Interviewer: A loop phenylalanine stands out among the strands of this site on our target, the Kitasatospora SsgA family sporulation/cell division regulator.

The target sequence is: MSDDQPGASGHPAASPGPLSLDIHQLVGFCGQRRSLRAEFRFDPAAALVVTVTFVAPEGRIPWVMGRDLLDQGLSVLGGLGDVQIWPVGPEGARTARLQLNHRDGMALFELPLPPLVRWLAATYRRVPAGAELRDVDWDAWAAALRESPEVRSD

The starting antibody Fv is: VH: QVQLVQSGAEVKKPGASVKVSCKASGYTFTDYHMHWVRQAPGQGLEWIGYINPEDGKTYYNQKFKNRVTMTRDTSTSTAYMELSRLRSEDTAVYYCARLATDLLMPIIRFDIWGQGTTLTVSS VL: DIQMTQSPSSLSASVGDRVTITCKASQSISYLGVDLLNWYQQKPGKAPKLLIYAASRLQSGVPSRFSGSGSGTDFTLTISPVQAEDFATYYCQQLYSSPATFGAGTKLELK

Predicted complex (target, then binder):
């Protein structure tokens, strides 16, 4: 049993609750951006991945992405293929771009870095890098992979 | 049902101003940008600009930049377009149109239009 | 400004015919892999009605006899078979860059 501080009671690190971020979709025309919400979820039993649900008036779409891919993207370009994330702007950037590729095109988002950095750090306190397979729930892992249907449909 | 209902026809003299309203119903007004488009008699469609009802930010076609003002009232779900220093060439039907997009796709289009407001500018 | 050139300016057809309307943009209107080309129908005294968006996607509630194709700068609206209610003016539109621009329109008339 681990805890987050020396001398604290011997409780295991709590799994972080969902993170809800206000983000923007870059829609192109006249530099137009639209507001939507992204909800980040981490399940310690499927610790290799994070589920990001994009929420807009027309619906909700979950997208499963690698936890390490997302973490890498907080400082440099992370990922290839279907998911790419990178910080935007000068040194000390406070935003990231997230690109999702699918058969019909691609989506581009801009999101705040500081709350995402803090949230991901909490996921690594719960399940450290290199320990992700220790407590794998293979049913939860399979379910998480199915929750990105529009991107994974071919 | 989603609809946009515009104010009635206007007759103005050159040099005057007009303010057209567009009342939204059946959806959350602040979730969609509102565009304005006009159509002169017997002519095609001409884009004027847009407003984001959430924050009130606007973007205008440069042709109209110094004569057009777009505003909104979120408590009544109503967008407004004011055109000043009217000329006879401003005689047209003025439409409001809602901008729709898809989640995860930057696909934009005018999916709902108001019925149009006829403006006549004559001496 | 991006100019949208429609052709023909008018055409006549009978109910049951297949008609094709073309629209050319003066430059590419592709953004993030999507062509931002829309098609609208307008009847006299009425507002435009959206038919096709993103060059080829059918708007909800629009009959499948309407279809769109093309990419880059060259786009086509097809109506097959033409119905009595389809006699109207058709406009293409780009929403790629400011100002948004429309084609001059194509009037479809009953032969």
């Amino acid at each position: 049993m681990s805890d987050d501080q020396p001398g604290a009671s011997g409780h295991p690190a709590a799994s972080p609750g969902p993170l809800s971020l206000d983000i923007h979709q870059l829609v192109g025309f006249c530099g137009q951006r639209r507001s939507l919400r992204a909800e980040f979820r981490f399940d310690p039993a499927a610790a290799l991945v994070v589920t990001v649900t994009f929420v807009a008036p027309e619906g909700r779409i979950p997208w499963v992405m690698g936890r390490d891919l997302l973490d890498q993207g907080l400082s440099v370009l992370g990922g290839l293929g279907d998911v790419q994330i990178w910080p935007v702007g000068p040194e000390g950037a406070r935003t990231a771009r997230l690109q999702l590729n699918h058969r019909d095109g691609m989506a581009l988002f801009e999101l705040p870095l500081p709350p995402l950095v803090r949230w991901l750090a909490a996921t690594y306190r719960r399940v450290p890098a290199g320990a992700e397979l220790r407590d794998v729930d293979w049913d939860a892992w399979a379910a998480a992979l199915r929750e990105s249907p529009e991107v994974r449909s071919d | 049902q989603v609809q946009l209902v515009q104010s009635g026809a206007e007759v103005k003299k050159p040099g005057a101003s007009v303010k057209v309203s567009c009342k939204a119903s059946g959806y959350t007004f602040t979730d969609y940008h509102m565009h304005w488009v006009r159509q002169a008699p017997g002519q095609g469609l001409e884009w004027i600009g847009y407003i984001n009802p959430e924050d009130g930010k606007t973007y205008y076609n440069q042709k109209f930049k110094n004569r057009v003002t777009m505003t909104r009232d979120t408590s009544t779900s109503t967008a407004y377009m004011e055109l000043s220093r009217l000329r006879s060439e401003d005689t047209a039907v003025y439409y409001c149109a809602r901008l729709a997009t898809d989640l995860l796709m930057p696909i934009i289009r005018f999916d709902i239009w108001g019925q149009g407001t006829t403006l006549t500018v004559s001496s | 400004d991006i100019q949208m050139t429609q052709s023909p300016s008018s055409l006549s057809a009978s109910v049951g015919d297949r008609v094709t309307i073309t629209c050319k943009a003066s430059q590419s209107i592709s953004y993030l892999g999507v062509d931002l080309l829309n098609w609208y129908q307008q009847k006299p005294g009425k507002a435009p009605k959206l038919l096709i968006y993103a060059a080829s996607r059918l708007q909800s509630g629009v009959p499948s006899r309407f279809s769109g194709s093309g990419s880059g700068t060259d786009f086509t609206l097809t109506i097959s078979p033409v119905q009595a209610e389809d006699f109207a003016t058709y406009y293409c539109q780009q929403l790629y860059s400011s100002p948004a621009t429309f084609g001059a329109g194509t009037k479809l008339e009953l032969k």

Designer: Every structure and binding outcome here is computed, with nothing measured. Numbering is sequential along each chain, and residues without a heavy-chain or light-chain label are the target's. That phenylalanine is F29.

Interviewer: With the start as the reference, take light-chain R57→K and S97→E. The arginine grazes target D104, and the serine grazes F29.

Designer: Predicted binding is about the same, so the reference stays. Lysine finds no steady partner and glutamate still only grazes F29, suggesting both positions are peripheral.

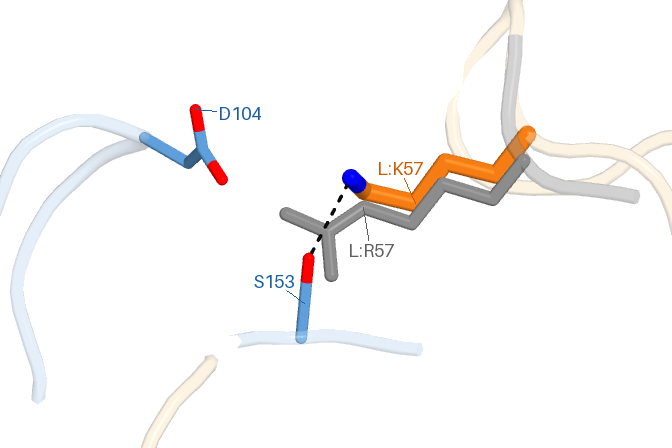
Light-chain R57→K with target D104 and S153, showing the old side chain gray, the new orange and target residues blue. Each close-up shows one of several predicted models, with close polar atoms joined by dashes; only those that persist from model to model count as bonds in the text.

Interviewer: What about light-chain L95→W and S97→F? That leucine rests against F29, which the serine skims.

Designer: Computed binding goes down sharply, and the mutant cannot be reliably placed. Two large rings may crowd F29.

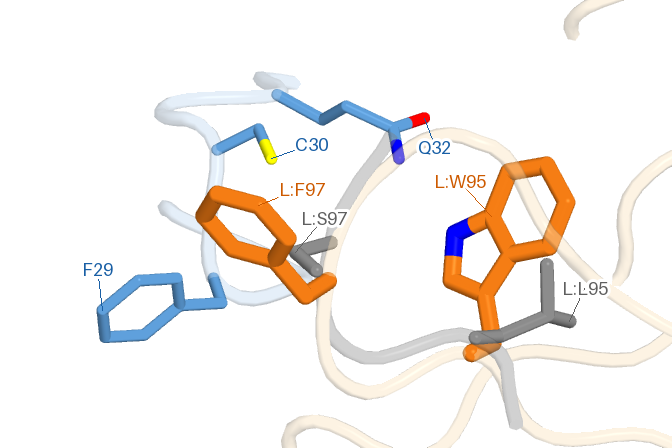
Light-chain L95→W and S97→F with target F29, C30 and Q32.

Interviewer: Heavy-chain Y50 lies against target C30 and Q32, and light-chain A100 against F29. How do Y50→N and A100→W fare?

Designer: They underperform in silico, with no dependable pose. Losing the tyrosine's surface or overfilling the space beside F29 could be responsible.

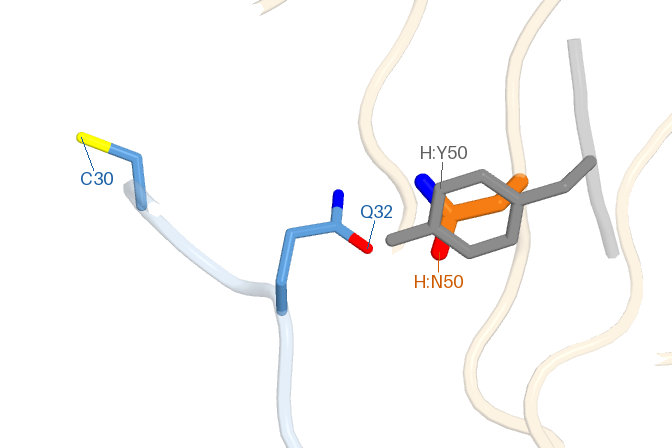
Heavy-chain Y50→N with target C30 and Q32.

Interviewer: Consider heavy-chain T101→V and I108→V in CDR-H3. The threonine touches R34, and the isoleucine touches V27 and F29.

Designer: Computed binding holds level, and neither is kept. Heavy-chain V101 adds contact with V27, while heavy-chain V108 loses F29, so the effects may cancel.

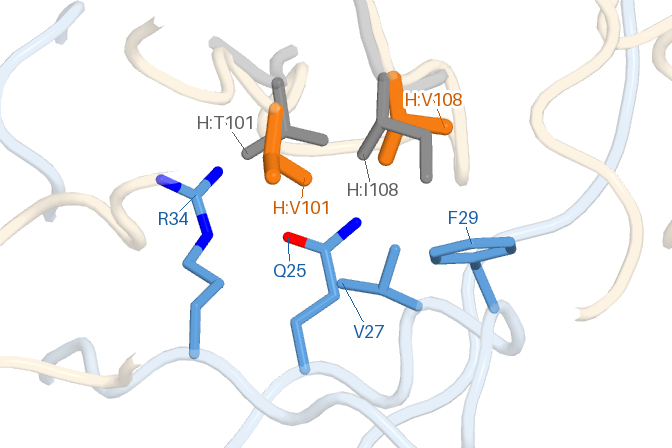
Heavy-chain T101→V and I108→V with target Q25, V27, F29 and R34.

Interviewer: And heavy-chain T101→E, beside R34, with heavy-chain L103→N? The leucine contacts F54, A56, E58 and I61, and has a backbone hydrogen bond to E58.

Designer: Predicted binding is much weaker, and the pose is uncertain. Polar asparagine probably suits that largely hydrophobic patch poorly, though the glutamate may contribute.

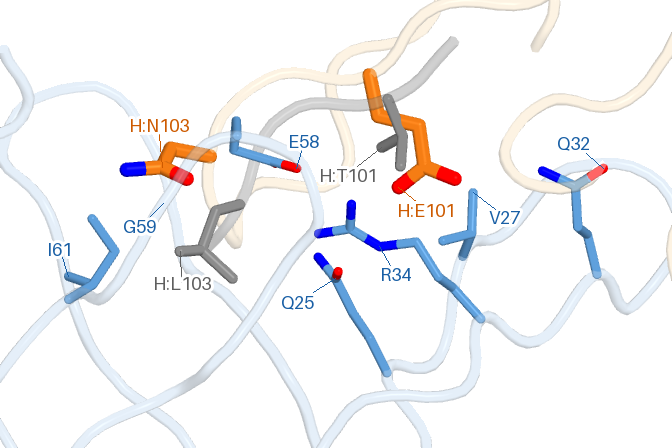
Heavy-chain L103→N and T101→E with target residues including R34, E58 and I61.

Interviewer: Next come light-chain L32→Y and S97→R. The leucine touches M106 and L108 and pairs backbones with M106, while the serine skims F29.

Designer: Computed binding goes down. With no trustworthy pose, the contacts cannot tell us which edit matters.

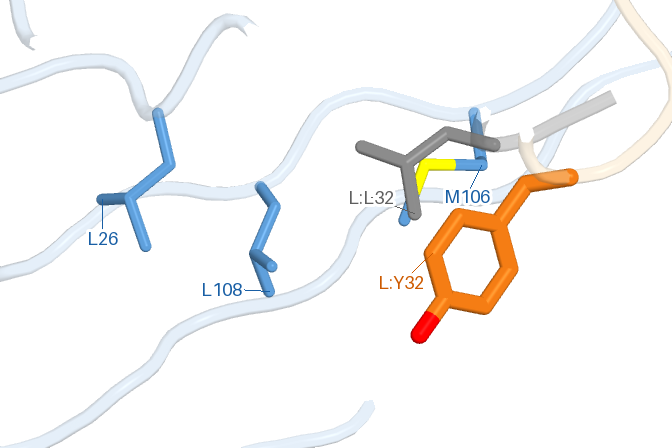
Light-chain L32→Y with target L26, M106 and L108.

Interviewer: Suppose light-chain L32→Y comes instead with light-chain S98→D and heavy-chain M105→Q. This serine touches C30. The methionine meets H102, D104 and G105, its backbone bonding to Q25.

Designer: The mutant roughly matches the reference in silico and is not adopted. Tyrosine touches M106 without the backbone bond, glutamine retains Q25 and H102, and aspartate reaches F29 and C30. New hydrogen bonds from heavy-chain H33 and H35 may offset the losses, so the tyrosine appears tolerable in this company.

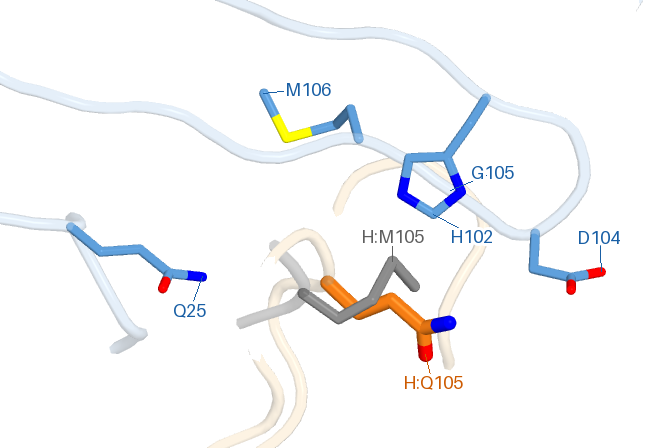
Heavy-chain M105→Q with target Q25, H102, D104, G105 and M106.

Interviewer: How about heavy-chain D31→E, where aspartate touches P57, with light-chain L32→I, where leucine meets M106 and L108?

Designer: Predicted binding is weaker, with no reliable placement. Both edits look conservative, but isoleucine's branching near the backbone or glutamate's extra length might fit poorly.

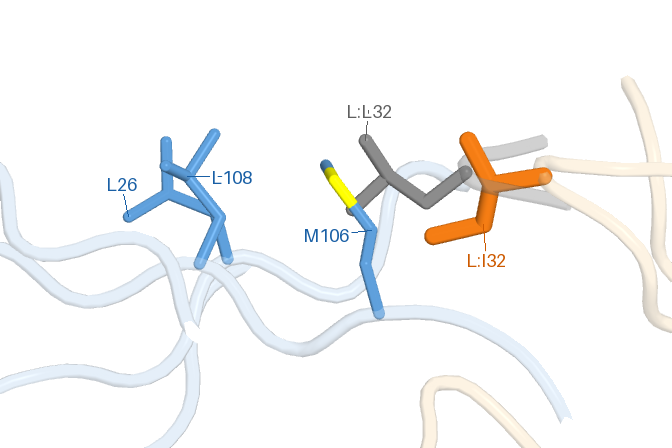
Light-chain L32→I with target L26, M106 and L108.

Interviewer: Take heavy-chain H33→Y, M105→F and I108→N. The histidine hydrogen-bonds to Q32, the methionine lies along H102, D104 and G105, and the isoleucine covers V27 and F29.

Designer: This mutant underperforms in silico, its pose unresolved. It may sacrifice the Q32 bond or hydrophobic cover, but the edits cannot be separated.

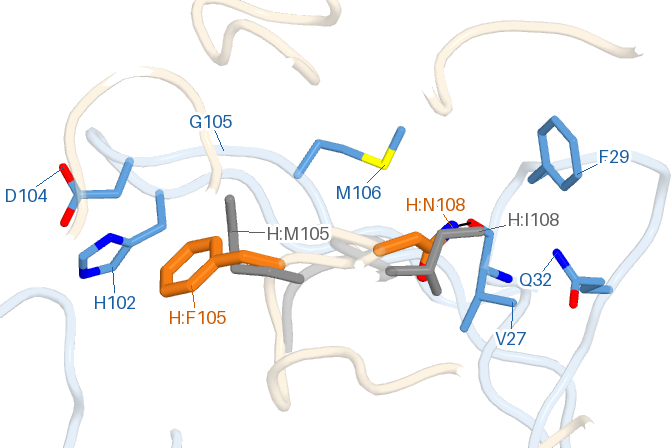
Heavy-chain M105→F and I108→N with target residues including V27, F29 and H102.

Interviewer: What if heavy-chain T101→V and M105→F come together, replacing the threonine by R34 and the methionine by H102?

Designer: Computed binding goes up, making this the reference. Valine adds V27 contact and a backbone hydrogen bond to R34, while phenylalanine extends to M106 and A107. Broader nonpolar contact plausibly helps, though neither edit is isolated.

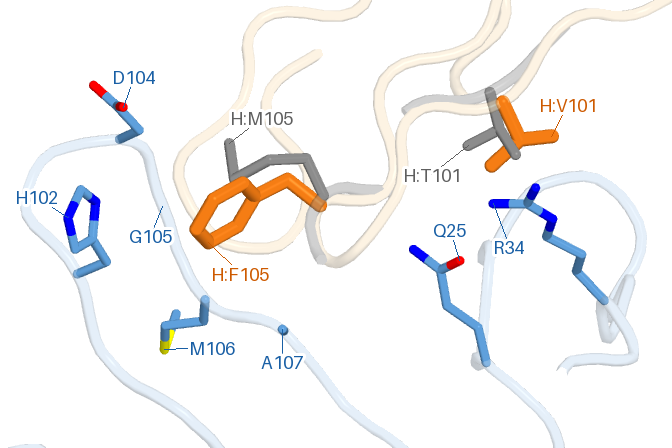
Heavy-chain M105→F and T101→V with target residues including R34, H102, M106 and A107.

Interviewer: From there, consider heavy-chain L104→G with light-chain L32→Y. The first leucine nestles among F54, I61, W63 and F109, and the second lies against M106.

Designer: Predicted binding is far weaker, and no credible pose emerges. Since the tyrosine is tolerated in another mutant, I suspect glycine, which would leave that hydrophobic pocket empty and loosen the loop.

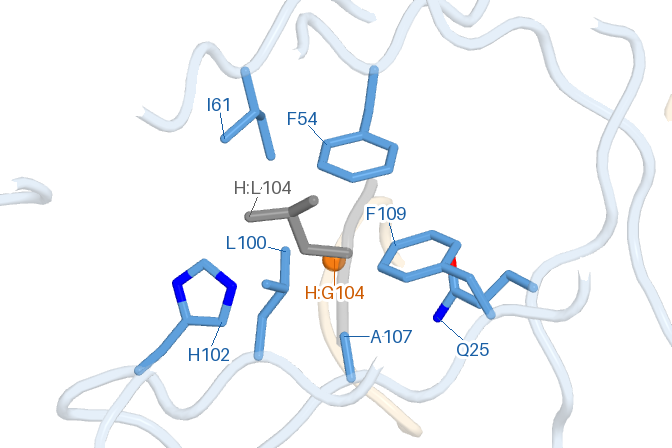
Heavy-chain L104→G with target residues including F54, I61 and F109.

Interviewer: And light-chain L32→K and A100→F, whose present residues contact M106 and F29 respectively?

Designer: They underperform badly in silico, leaving the placement unclear. A charge near M106 could be costly, and phenylalanine may crowd F29, as tryptophan might at the same position.

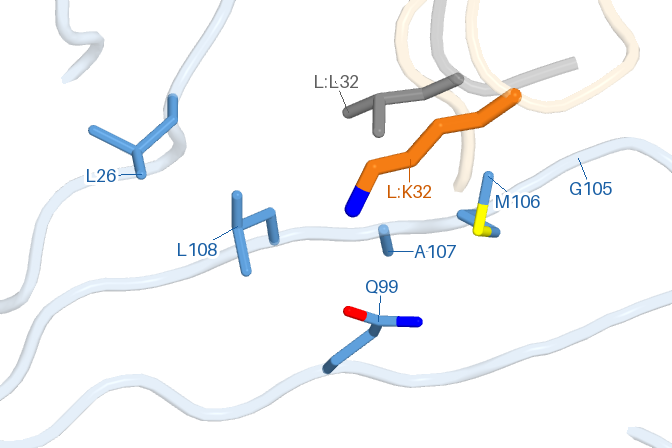
Light-chain L32→K, overlaid on the reference's pose, with target residues including M106 and L108.

Interviewer: What of heavy-chain D102→T and F105→M? The aspartate's backbone bonds to R34, and the phenylalanine spans H102 and D104 through A107.

Designer: Predicted binding is stronger, and this becomes the reference. Threonine only brushes Q25, R34 and E58, and methionine covers less than the ring. However, heavy-chain L104 and P106 gain backbone hydrogen bonds to target H102 and G28 respectively. Removing a negative charge near E58 may let the loop settle better.

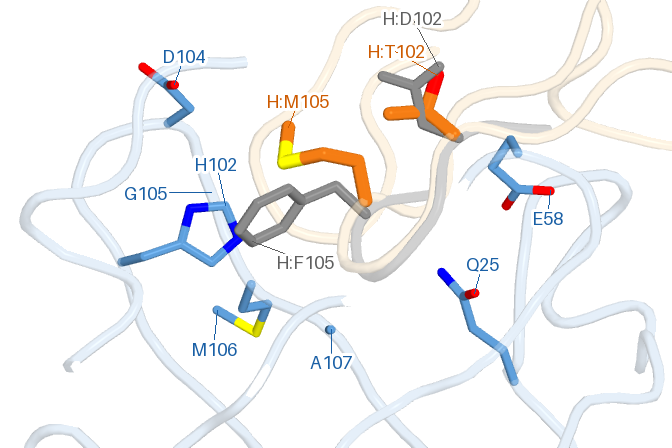
Heavy-chain F105→M and D102→T with target residues including Q25, E58 and H102.

Interviewer: Heavy-chain Y32 touches target P57, and light-chain G33 grazes D104. What do Y32→F and G33→L do?

Designer: Computed binding hardly moves, so the reference stands. Phenylalanine keeps P57, suggesting the hydroxyl is dispensable. Leucine reaches G105 and M106 without evident benefit.

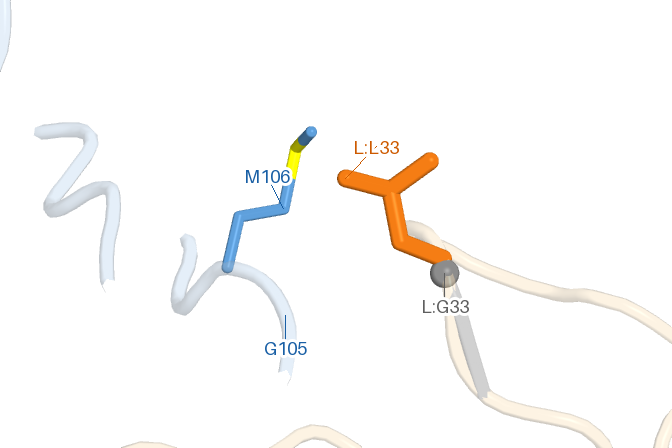
Light-chain G33→L with target G105 and M106.

Interviewer: Now take heavy-chain K57→D with light-chain S30→I and V34→T. The valine brushes D104, and the others have no steady target partner.

Designer: The mutant outperforms the reference in silico and replaces it. None of the new residues makes steady contact. Heavy-chain M105 regains G105 and light-chain L32 loses its backbone bond to M106, which leaves the gain unexplained.

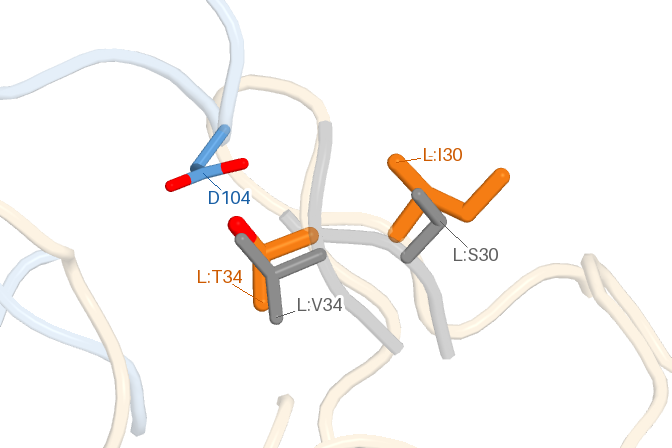
Light-chain V34→T and S30→I with target D104.

Interviewer: What happens with heavy-chain V101→T and T102→D, restoring the starting residues? The valine leans on R34, and the threonine brushes Q25, R34 and E58.

Designer: Computed binding goes down steeply. The restored threonine hydrogen-bonds to R34 and the aspartate's backbone to Q25, but heavy-chain Y32, Y50 and P106 lose, respectively, P57 contact, a Q32 hydrogen bond and V27 contact. The more polar pair may shift the loop at the wider interface's expense.

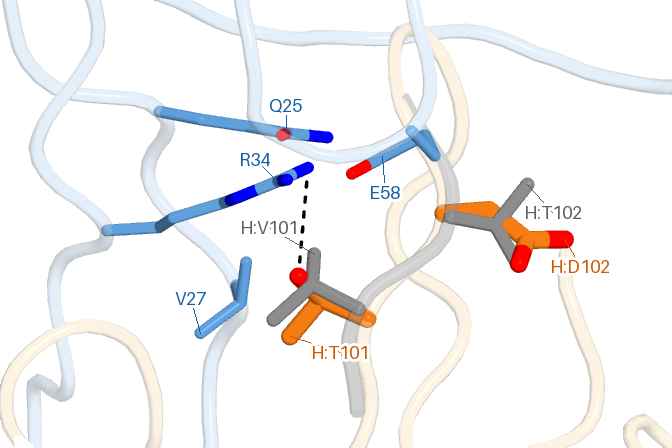
Heavy-chain V101→T and T102→D with target Q25, V27, R34 and E58.

Interviewer: Which design is best overall?

Designer: The one carrying heavy-chain K57→D, T101→V and D102→T with light-chain S30→I and V34→T. Its predicted binding is far stronger than the start's, and its interface is confidently modelled.

Its sequence is: VH: QVQLVQSGAEVKKPGASVKVSCKASGYTFTDYHMHWVRQAPGQGLEWIGYINPEDGDTYYNQKFKNRVTMTRDTSTSTAYMELSRLRSEDTAVYYCARLAVTLLMPIIRFDIWGQGTTLTVSS VL: DIQMTQSPSSLSASVGDRVTITCKASQSIIYLGTDLLNWYQQKPGKAPKLLIYAASRLQSGVPSRFSGSGSGTDFTLTISPVQAEDFATYYCQQLYSSPATFGAGTKLELK

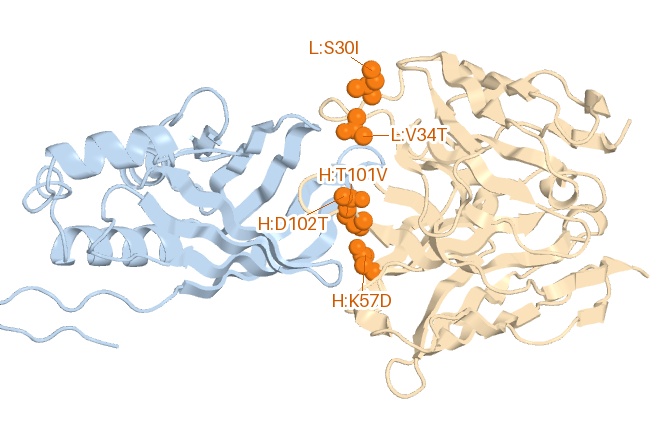
The whole final complex, with the target pale blue, the binder pale orange and side chains that differ from the start as orange spheres.

Interviewer: So what does this target want from a binder?

Designer: The predictions favor a largely hydrophobic CDR-H3. Heavy-chain L103 and L104 cover the patch around target F54 and I61, heavy-chain P106 and I108 cover V27, and backbone hydrogen bonds hold the loop in place. Heavy-chain position 105 can take methionine or phenylalanine. The clearest preference is for valine and uncharged threonine together at heavy-chain 101 and 102, over threonine and aspartate.

Around target F29, they favor aromatic heavy-chain W47 and Y50, aliphatic light-chain L95 and small light-chain A100. They argue against adding bulky rings there, or making the CDR-H3 leucines polar or tiny, though those warnings all rest on combined edits.